Scientist: This site mixes charged and polar side chains with exposed hydrophobic ones, mostly along β-strands. How does a binder cover the greasy parts without stranding the polar groups? The target is a YodC family protein from Gammaproteobacteria, and the binder is an antibody Fv.

Target sequence: MSVKFKDGTVVKLKSGGPDMTVNSYSSAYDLYLCRWFVSGEIKDEPFKEAELEEVSRKEVSLSVNQSLADY

Starting binder: VH: EVQLVQSGAEVKKPGASVKVSCKASGFSFNSLPMHWVRQRPGQGLEWIGWIRARPPLSMFDPKFQGKARITVDASISTAYLELSRLRSDDTAVYYCSRSSFDYWGQGTLVTVSS VL: AVVMTQTPLSLPVTLGQPASISCKSSQSLLDSNGEDNLNWFQQRPGQSPKRLIYLGSKQASGVPDRFSGSGSGTDFTLKISRVEAEDLGVYYCWQFFDAITTFGQGTKLEIK

Backbone model:
């Protein structure tokens, strides 16, 4: 089965949310486990492929700066 | 502050059903999974499953398929665990917990006895 | 499903002395990012579980330095350098590395 997001890819929910790192893909359940941190606490959660979109290197850099500016 | 408040203790007879509630506050309920975990007297933790309200998604331990049903009412930020055809070995404290198990409800004792 | 096996199931301790608990998984928990997806809970008597260690060795927020995790792949250890009275209770290893959760059987830390 072809894996759209390889481990280590930076993704986010298409509906909005934090940048996350793909930790693994479960072929048994067709889910990506994605990891991020909130106030120093680890979050490690499953997502369907259709919920996610990749964050490019350029967008990741701009997103960090833009988020701080927009706040 | 994050809070998970569960419904009160239940006493049931074998063959009955029970529905335990878990009301969440202090965070965005829709986007984080809610887990259900049970602990039988003097025993360890058993994971039952999780549910996320939006987008909808759920997962169960296979041994609870057909025994447990997990639902949500996002309008009141509440998750539910329903157990059917109760047996005495379903006697346990049932916990809800937020994703990554960072916050836990106080637990709900369900006692099944004839 | 990934089976988590803890040893010992009961660990008598003397306050002020070290304690060590083993957890073995039936499958490797090491991901391709180099992190071990193994976690530890502490459950004090009459309380809900509390996170202690994540990613094999990292302390959760507010956890005393006397708690440490080590190991990789399938073999993991939780150590308490000097046991204090508030450390008594049950310790569980657990994993979420395939979208389902499994727990070890628990190790009860109790006074000798």
């Amino acid at each position: 089965m072809s894996v759209k997001f390889k481990d280590g890819t930076v993704v986010k929910l298409k509906s909005g949310g934090p940048d996350m790192t793909v930790n693994s893909y479960s072929s048994a359940y067709d889910l990506y486990l994605c990891r991020w941190f909130v106030s120093g606490e680890i979050k490690d959660e499953p997502f369907k492929e259709a919920e996610l979109e990749e964050v490019s290197r350029k967008e990741v850099s701009l997103s960090v700066n833009q988020s701080l500016a927009d706040y | 502050e994050v809070q998970l408040v569960q419904s009160g203790a239940e006493v049931k007879k074998p063959g009955a059903s029970v529905k335990v509630s878990c009301k969440a506050s202090g965070f965005s309920f829709n986007s984080l999974p809610m887990h259900w975990v049970r602990q039988r007297p003097g025993q360890g933790l058993e994971w039952i499953g999780w549910i996320r309200a939006r987008p909808p998604l759920s997962m169960f331990d296979p041994k609870f398929q057909g025994k447990a049903r997990i639902t949500v009412d996002a309008s009141i930020s509440t998750a539910y665990l329903e157990l059917s055809r109760l047996r005495s070995d379903d006697t346990a404290v049932y916990y809800c917990s937020r994703s990554s198990f960072d916050y836990w409800g106080q637990g709900t004792l369900v006692t099944v006895s004839s | 499903a990934v089976v988590m096996t803890q040893t010992p199931l009961s660990l008598p301790v003397t306050l002020g002395q070290p304690a060590s608990i083993s957890c073995k998984s039936s499958q490797s928990l090491l991901d391709s990012n180099g992190e071990d997806n193994l976690n530890w809970f502490q459950q004090r008597p009459g309380q809900s579980p509390k996170r202690l260690i994540y990613l094999g060795s990292k302390q959760a927020s507010g956890v005393p330095d006397r708690f440490s995790g080590s190991g990789s792949g399938t073999d993991f250890t939780l150590k308490i350098s000097r046991v204090e009275a508030e450390d008594l209770g049950v310790y569980y290893c657990w994993q979420f590395f395939d979208a389902i959760t499994t727990f070890g059987q628990g190790t009860k830390l109790e006074i000798k």

Colleague: All the structures and outcomes here come from computation, not measurement. Numbering runs sequentially along each chain, without an antibody scheme.

Scientist: Would swapping the starting binder for light p.Ala99Leu, in CDR-L3, improve our hit?

Colleague: Yes, a large predicted improvement. Alanine only grazes target Leu31, Leu33 and Pro46, whereas leucine rests against all of them and reaches Ser26 and Tyr29. It probably fills a hydrophobic patch that a methyl group leaves mostly uncovered. Light Glu35 also gains a salt bridge to target Arg35, though some hydrogen bonds to the target backbone go. This becomes the current lead.

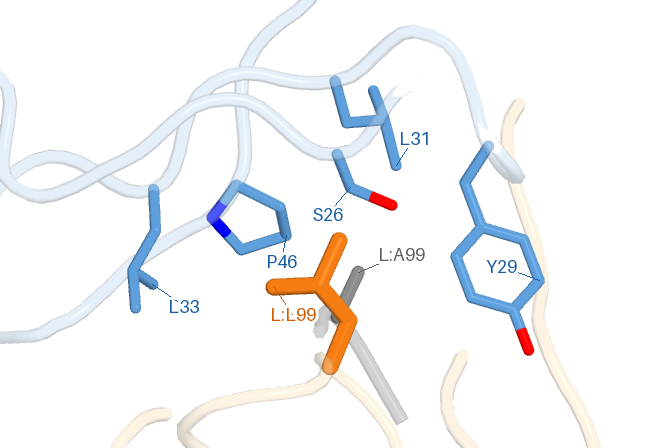
Light p.Ala99Leu, with the old side chain gray, the new one orange, and target Ser26, Tyr29, Leu31, Leu33 and Pro46 blue. Throughout, dashed lines are the polar contacts of just the one model drawn; the text goes by what most predictions agree on, which may be fewer bonds.

Scientist: Pick the word for binding with heavy p.Arg52Gly, in CDR-H2: stronger or weaker?

Colleague: Far weaker, by prediction. Arginine forms a salt bridge with target Glu51 and a hydrogen bond to the backbone of target Pro46. Glycine has no side chain to do either and may also loosen the loop, but this design cannot be placed reliably on the target, so that is inference.

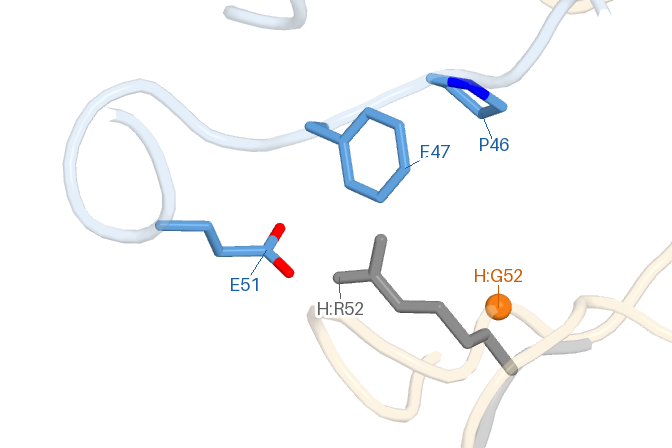
Heavy p.Arg52Gly, laid onto the earlier design's pose, with target Pro46, Phe47 and Glu51.

Scientist: Is heavy p.Leu57Trp, in the same loop, predicted to be the better binder?

Colleague: No, predicted worse. Leucine lies against target Leu31 and Lys48, and tryptophan keeps both while adding Pro46. Those contacts don't explain the loss, though the bulky ring may be awkward to accommodate.

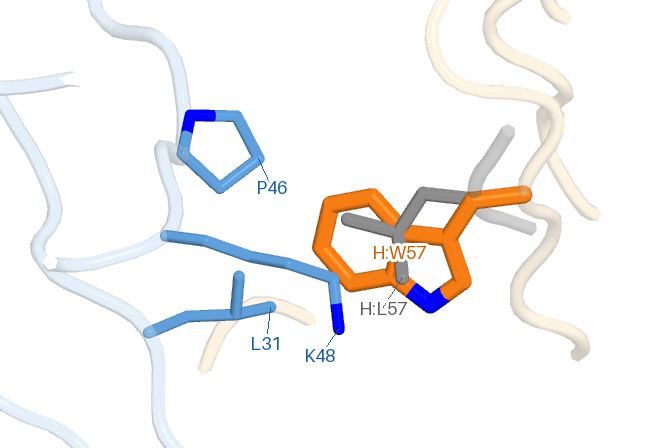
Heavy p.Leu57Trp beside target Leu31, Pro46 and Lys48.

Scientist: I only have budget for designs that improve binding. Does heavy p.Pro33Leu in CDR-H1 with light p.Asn33Phe in CDR-L1 qualify?

Colleague: It qualifies; predicted binding goes up. Heavy Leu33 keeps proline's contact with target Glu45 and adds a backbone hydrogen bond to it, plausibly through the amide hydrogen that proline lacks. Light Phe33 covers target Asp7, Gly8 and Asn23, which asparagine only brushes. Meanwhile, heavy Arg52 moves its salt bridge from target Glu51 to Glu45, and heavy Ser100 loses its hydrogen bonds to that Glu45. Neither mutation can take the credit alone, and both join the current lead.

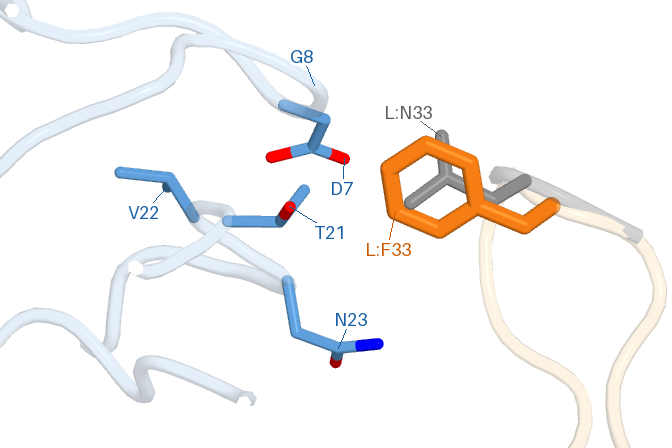
Light p.Asn33Phe with target Asp7, Gly8 and Asn23.

Scientist: Weaker or stronger: the binder with heavy p.Ser100Thr, in CDR-H3?

Colleague: Neither, as modelled. Serine hydrogen-bonds to the target backbone at Ile42 and Asp44. Threonine keeps the Ile42 bond and trades the other for contact with target Lys43, which may roughly balance. Serine stays.

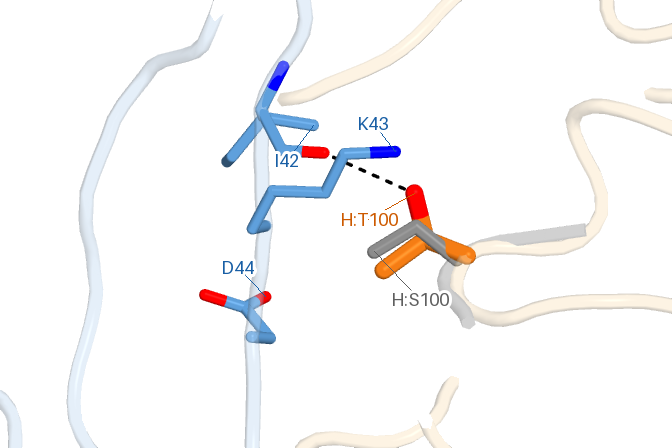
Heavy p.Ser100Thr alongside target Ile42, Lys43 and Asp44.

Scientist: Would adding light p.Ser32Val in CDR-L1 and light p.Ile100Leu in CDR-L3 improve on the current lead?

Colleague: No, a large predicted setback. Valine touches target Asp7 but cannot make serine's hydrogen bond to it. Leucine settles against target Tyr29, which isoleucine hardly reaches. Elsewhere, heavy Arg52 returns from target Glu45 to Glu51, and heavy-chain contacts with target Trp36 and Leu13 disappear. This pair alone can't apportion the blame.

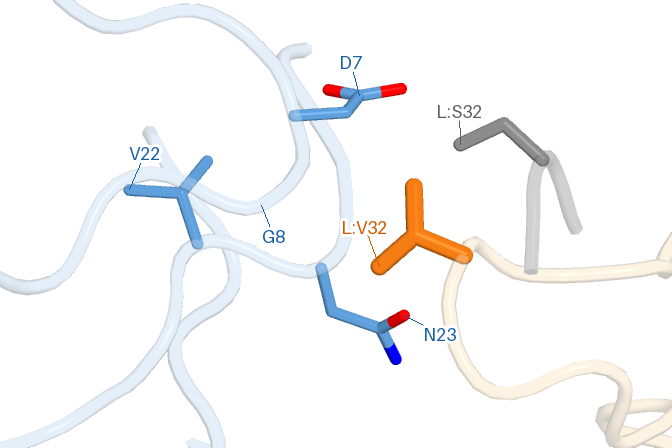
Light p.Ser32Val near target Asp7, Gly8, Val22 and Asn23.

Scientist: Which word fits heavy p.Leu57Ile with light p.Ser32Val: stronger or weaker?

Colleague: Much weaker, in the prediction. In the current lead, heavy Leu57 meets target Leu31 and light Ser32 bonds to target Asp7. The mutations move a branch point toward the backbone and remove a hydroxyl, and either could matter. The modelled complex is too uncertain to show new contacts.

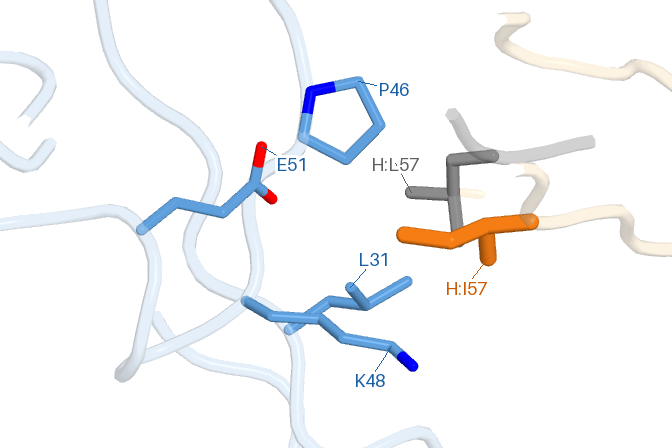
Heavy p.Leu57Ile with target Leu31, Pro46, Lys48 and Glu51.

Scientist: Is light p.Phe96Asn, in CDR-L3, expected to bind better?

Colleague: No, predicted far worse. The ring lies across target Leu33, Asp44 and Pro46, partly sharing the patch under light Leu99. No dependable arrangement emerges with asparagine, but a small polar amide is probably a poor substitute for that broad nonpolar face.

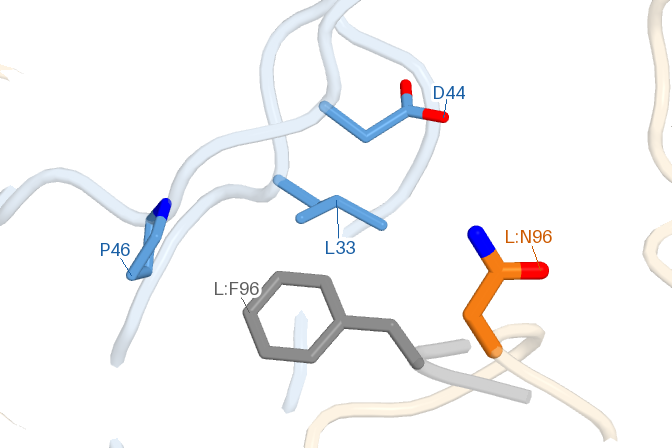
Light p.Phe96Asn with target Leu33, Asp44 and Pro46.

Scientist: Does light p.Phe33Leu, in CDR-L1, earn a place in my budget?

Colleague: It doesn't; predicted binding is flat. Leucine retains the contacts with target Asp7 and Gly8 but gives up Asn23, so an aromatic ring seems dispensable here. The current lead keeps phenylalanine.

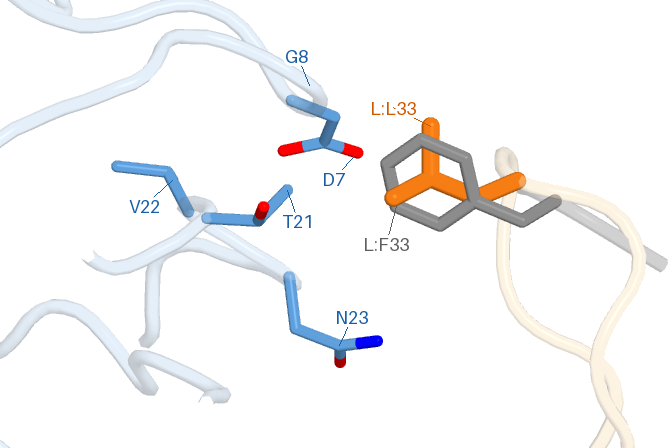
Light p.Phe33Leu beside target Asp7, Gly8 and Asn23.

Scientist: Weaker or stronger: heavy p.Arg54Ser, in CDR-H2, together with light p.Ser32Val?

Colleague: Weaker, as computed. Heavy Arg54 only skims target Ser15, and its replacement finds no lasting contact. Light Val32 again touches target Asp7 without the hydrogen bond. The bonds from light Asp31 to target Asn23 and from heavy Ser100 to target Asp44 also go. These polar losses look the likelier cause, though the pair doesn't separate the mutations.

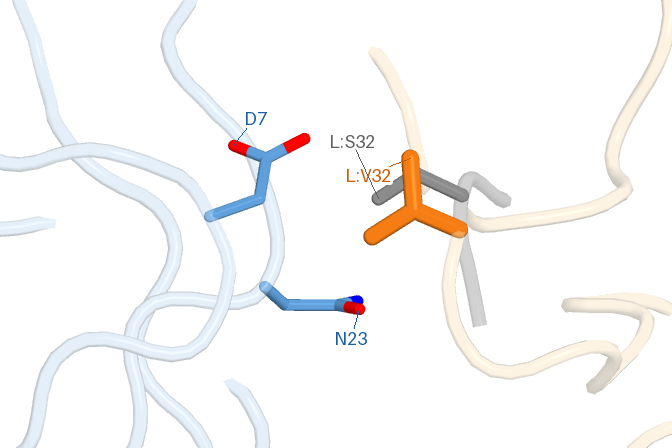
Light p.Ser32Val with target Asp7 and Asn23.

Scientist: Would trading the current lead for light p.Leu30Val plus light p.Ser32Val, both in CDR-L1, improve our hit?

Colleague: No, a predicted setback. Neither leucine nor valine at light position 30 engages the target consistently. Light Val32 sits against target Asp7 and Asn23, and the same hydrogen bonds are missing as in the previous design.

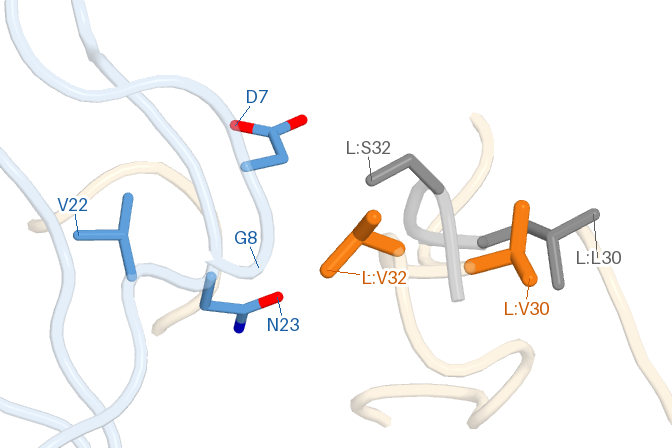
Light p.Ser32Val and p.Leu30Val with target Asp7, Gly8, Val22 and Asn23.

Scientist: Pick the word for heavy p.Arg54Thr alone: stronger or weaker?

Colleague: Neither; predicted about equal. Arginine's glancing contact with target Ser15 goes, and threonine makes no stable one, suggesting that this side chain contributes little. The mutation isn't kept.

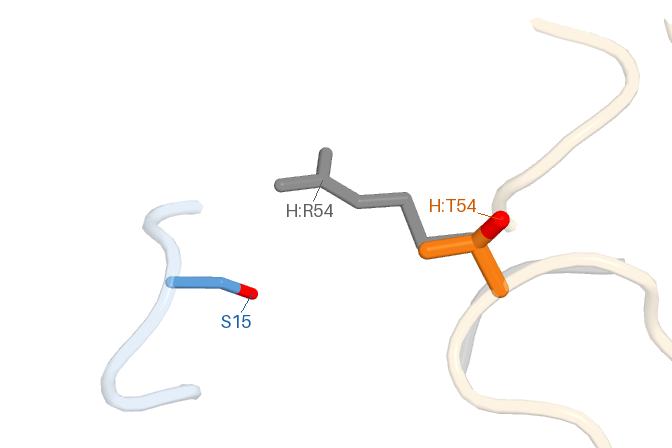
Heavy p.Arg54Thr with target Ser15.

Scientist: Is heavy p.Leu57Ile with light p.Phe96Asn predicted to be the better binder?

Colleague: No, predicted much worse. This alters the leucine touching target Leu31 and removes the ring over target Leu33, Asp44 and Pro46. Where the new side chains sit is unresolved. Losing the ring is already very costly alone, so isoleucine's share is unclear.

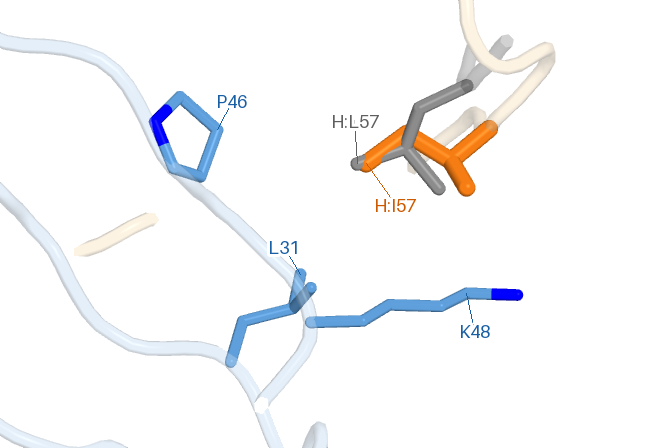
Heavy p.Leu57Ile near target Leu31, Pro46 and Lys48.

Scientist: If I pay only for better binding, does light p.Ser32Val qualify by itself?

Colleague: It doesn't; predicted binding goes down. The hydrogen bond to target Asp7 gives way to simple contact, while light Asp31 and heavy Ser100 lose their bonds to target Asn23 and Asp44, respectively. The Asp7 carboxylate presumably prefers a hydroxyl to a hydrocarbon neighbour. Valine could therefore explain the losses when paired with heavy p.Arg54Ser or light p.Leu30Val. The steeper falls with light p.Ile100Leu or heavy p.Leu57Ile suggest those add harm, at least in combination.

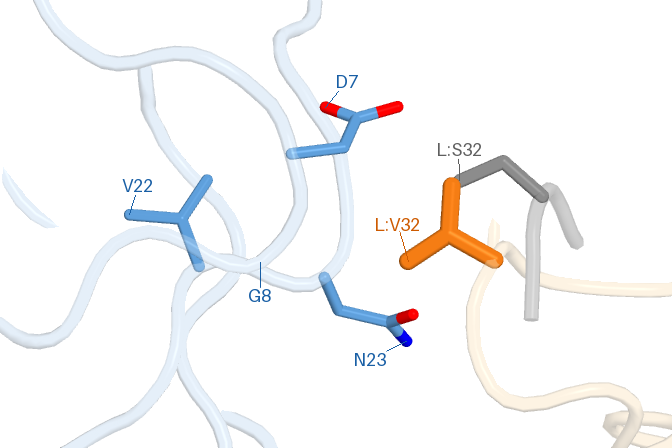
Light p.Ser32Val beside target Asp7, Gly8, Val22 and Asn23.

Scientist: Weaker or stronger: light p.Ser32Val combined with light p.Phe96Asn?

Colleague: Far weaker, the prediction says. The binder loses both the hydroxyl facing target Asp7 and the ring covering target Leu33, Asp44 and Pro46. Its placement is too doubtful to describe, but the result agrees with each mutation's separate effect.

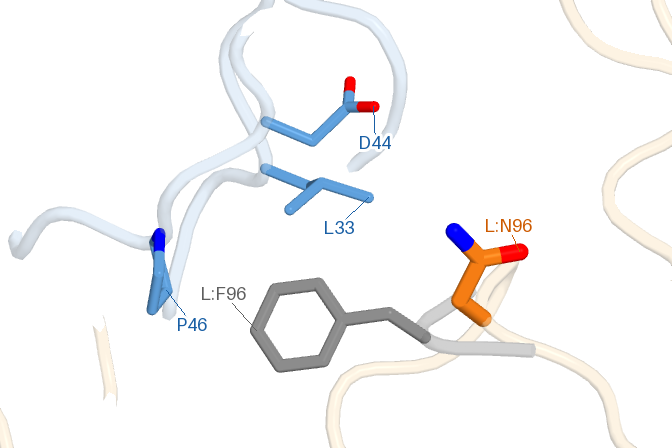
Light p.Phe96Asn near target Leu33, Asp44 and Pro46.

Scientist: Would switching to heavy p.Pro55Ser in CDR-H2 with light p.Asn37Ser in CDR-L1 improve our hit?

Colleague: No, a large computed setback. Heavy Pro55 nestles against target Leu13, Phe47 and Glu51, and light Asn37 hydrogen-bonds to target Arg35. Serine lacks proline's rigidity and nonpolar surface, and is shorter than asparagine. Either loss could matter, and there is no trustworthy bound structure to help decide.

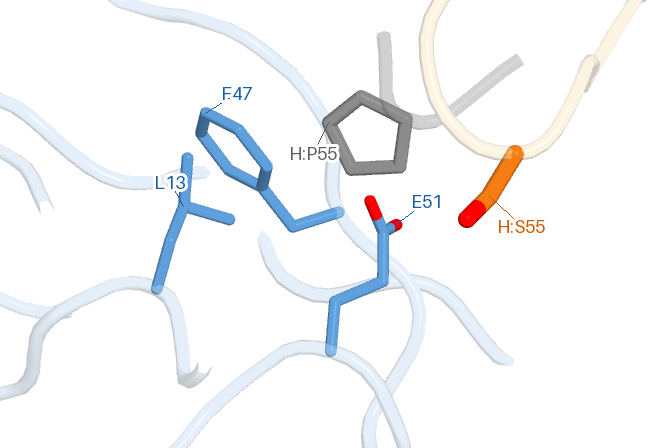
Heavy p.Pro55Ser with target Leu13, Phe47 and Glu51.

Scientist: Which design comes out best overall?

Colleague: The one carrying light p.Ala99Leu, heavy p.Pro33Leu and light p.Asn33Phe. It is predicted to bind far better than the start, with moderate confidence in its interface.

Final binder: VH: EVQLVQSGAEVKKPGASVKVSCKASGFSFNSLLMHWVRQRPGQGLEWIGWIRARPPLSMFDPKFQGKARITVDASISTAYLELSRLRSDDTAVYYCSRSSFDYWGQGTLVTVSS VL: AVVMTQTPLSLPVTLGQPASISCKSSQSLLDSFGEDNLNWFQQRPGQSPKRLIYLGSKQASGVPDRFSGSGSGTDFTLKISRVEAEDLGVYYCWQFFDLITTFGQGTKLEIK

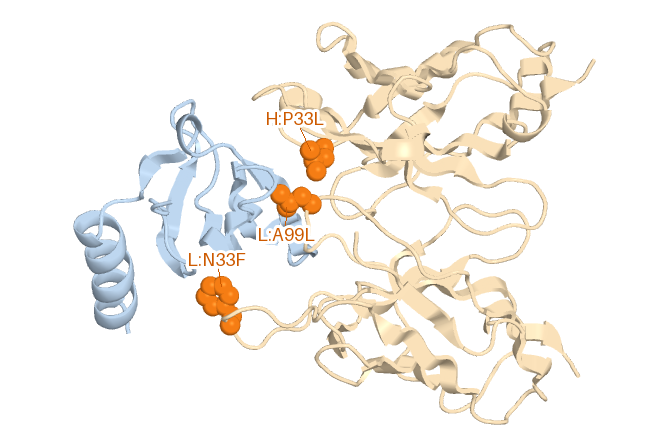
The whole final complex, with the target pale blue, the binder pale orange and side chains that differ from the start as orange spheres.

Scientist: So what does this target want from a binder?

Colleague: The predictions favor hydrophobic cover over target Tyr29, Leu31, Leu33 and Pro46, supplied by light Leu99 and Phe96. Around that, they favor polar partners: the light Ser32 hydroxyl for target Asp7, and heavy Arg52 for target Glu45 or Glu51 and the Pro46 backbone. Heavy Leu33 is favored together with phenylalanine or leucine at light position 33, while heavy positions 54 and 100 accept threonine without gain.

They argue against stripping the side chain from heavy Arg52, putting a small amide in place of light Phe96, or facing target Asp7 with valine at light position 32. Heavy Leu57 is best left alone, since tryptophan touches more of the target yet fares worse. Heavy Pro55 and light Asn37 are also worth keeping, though the evidence covers them only as a pair.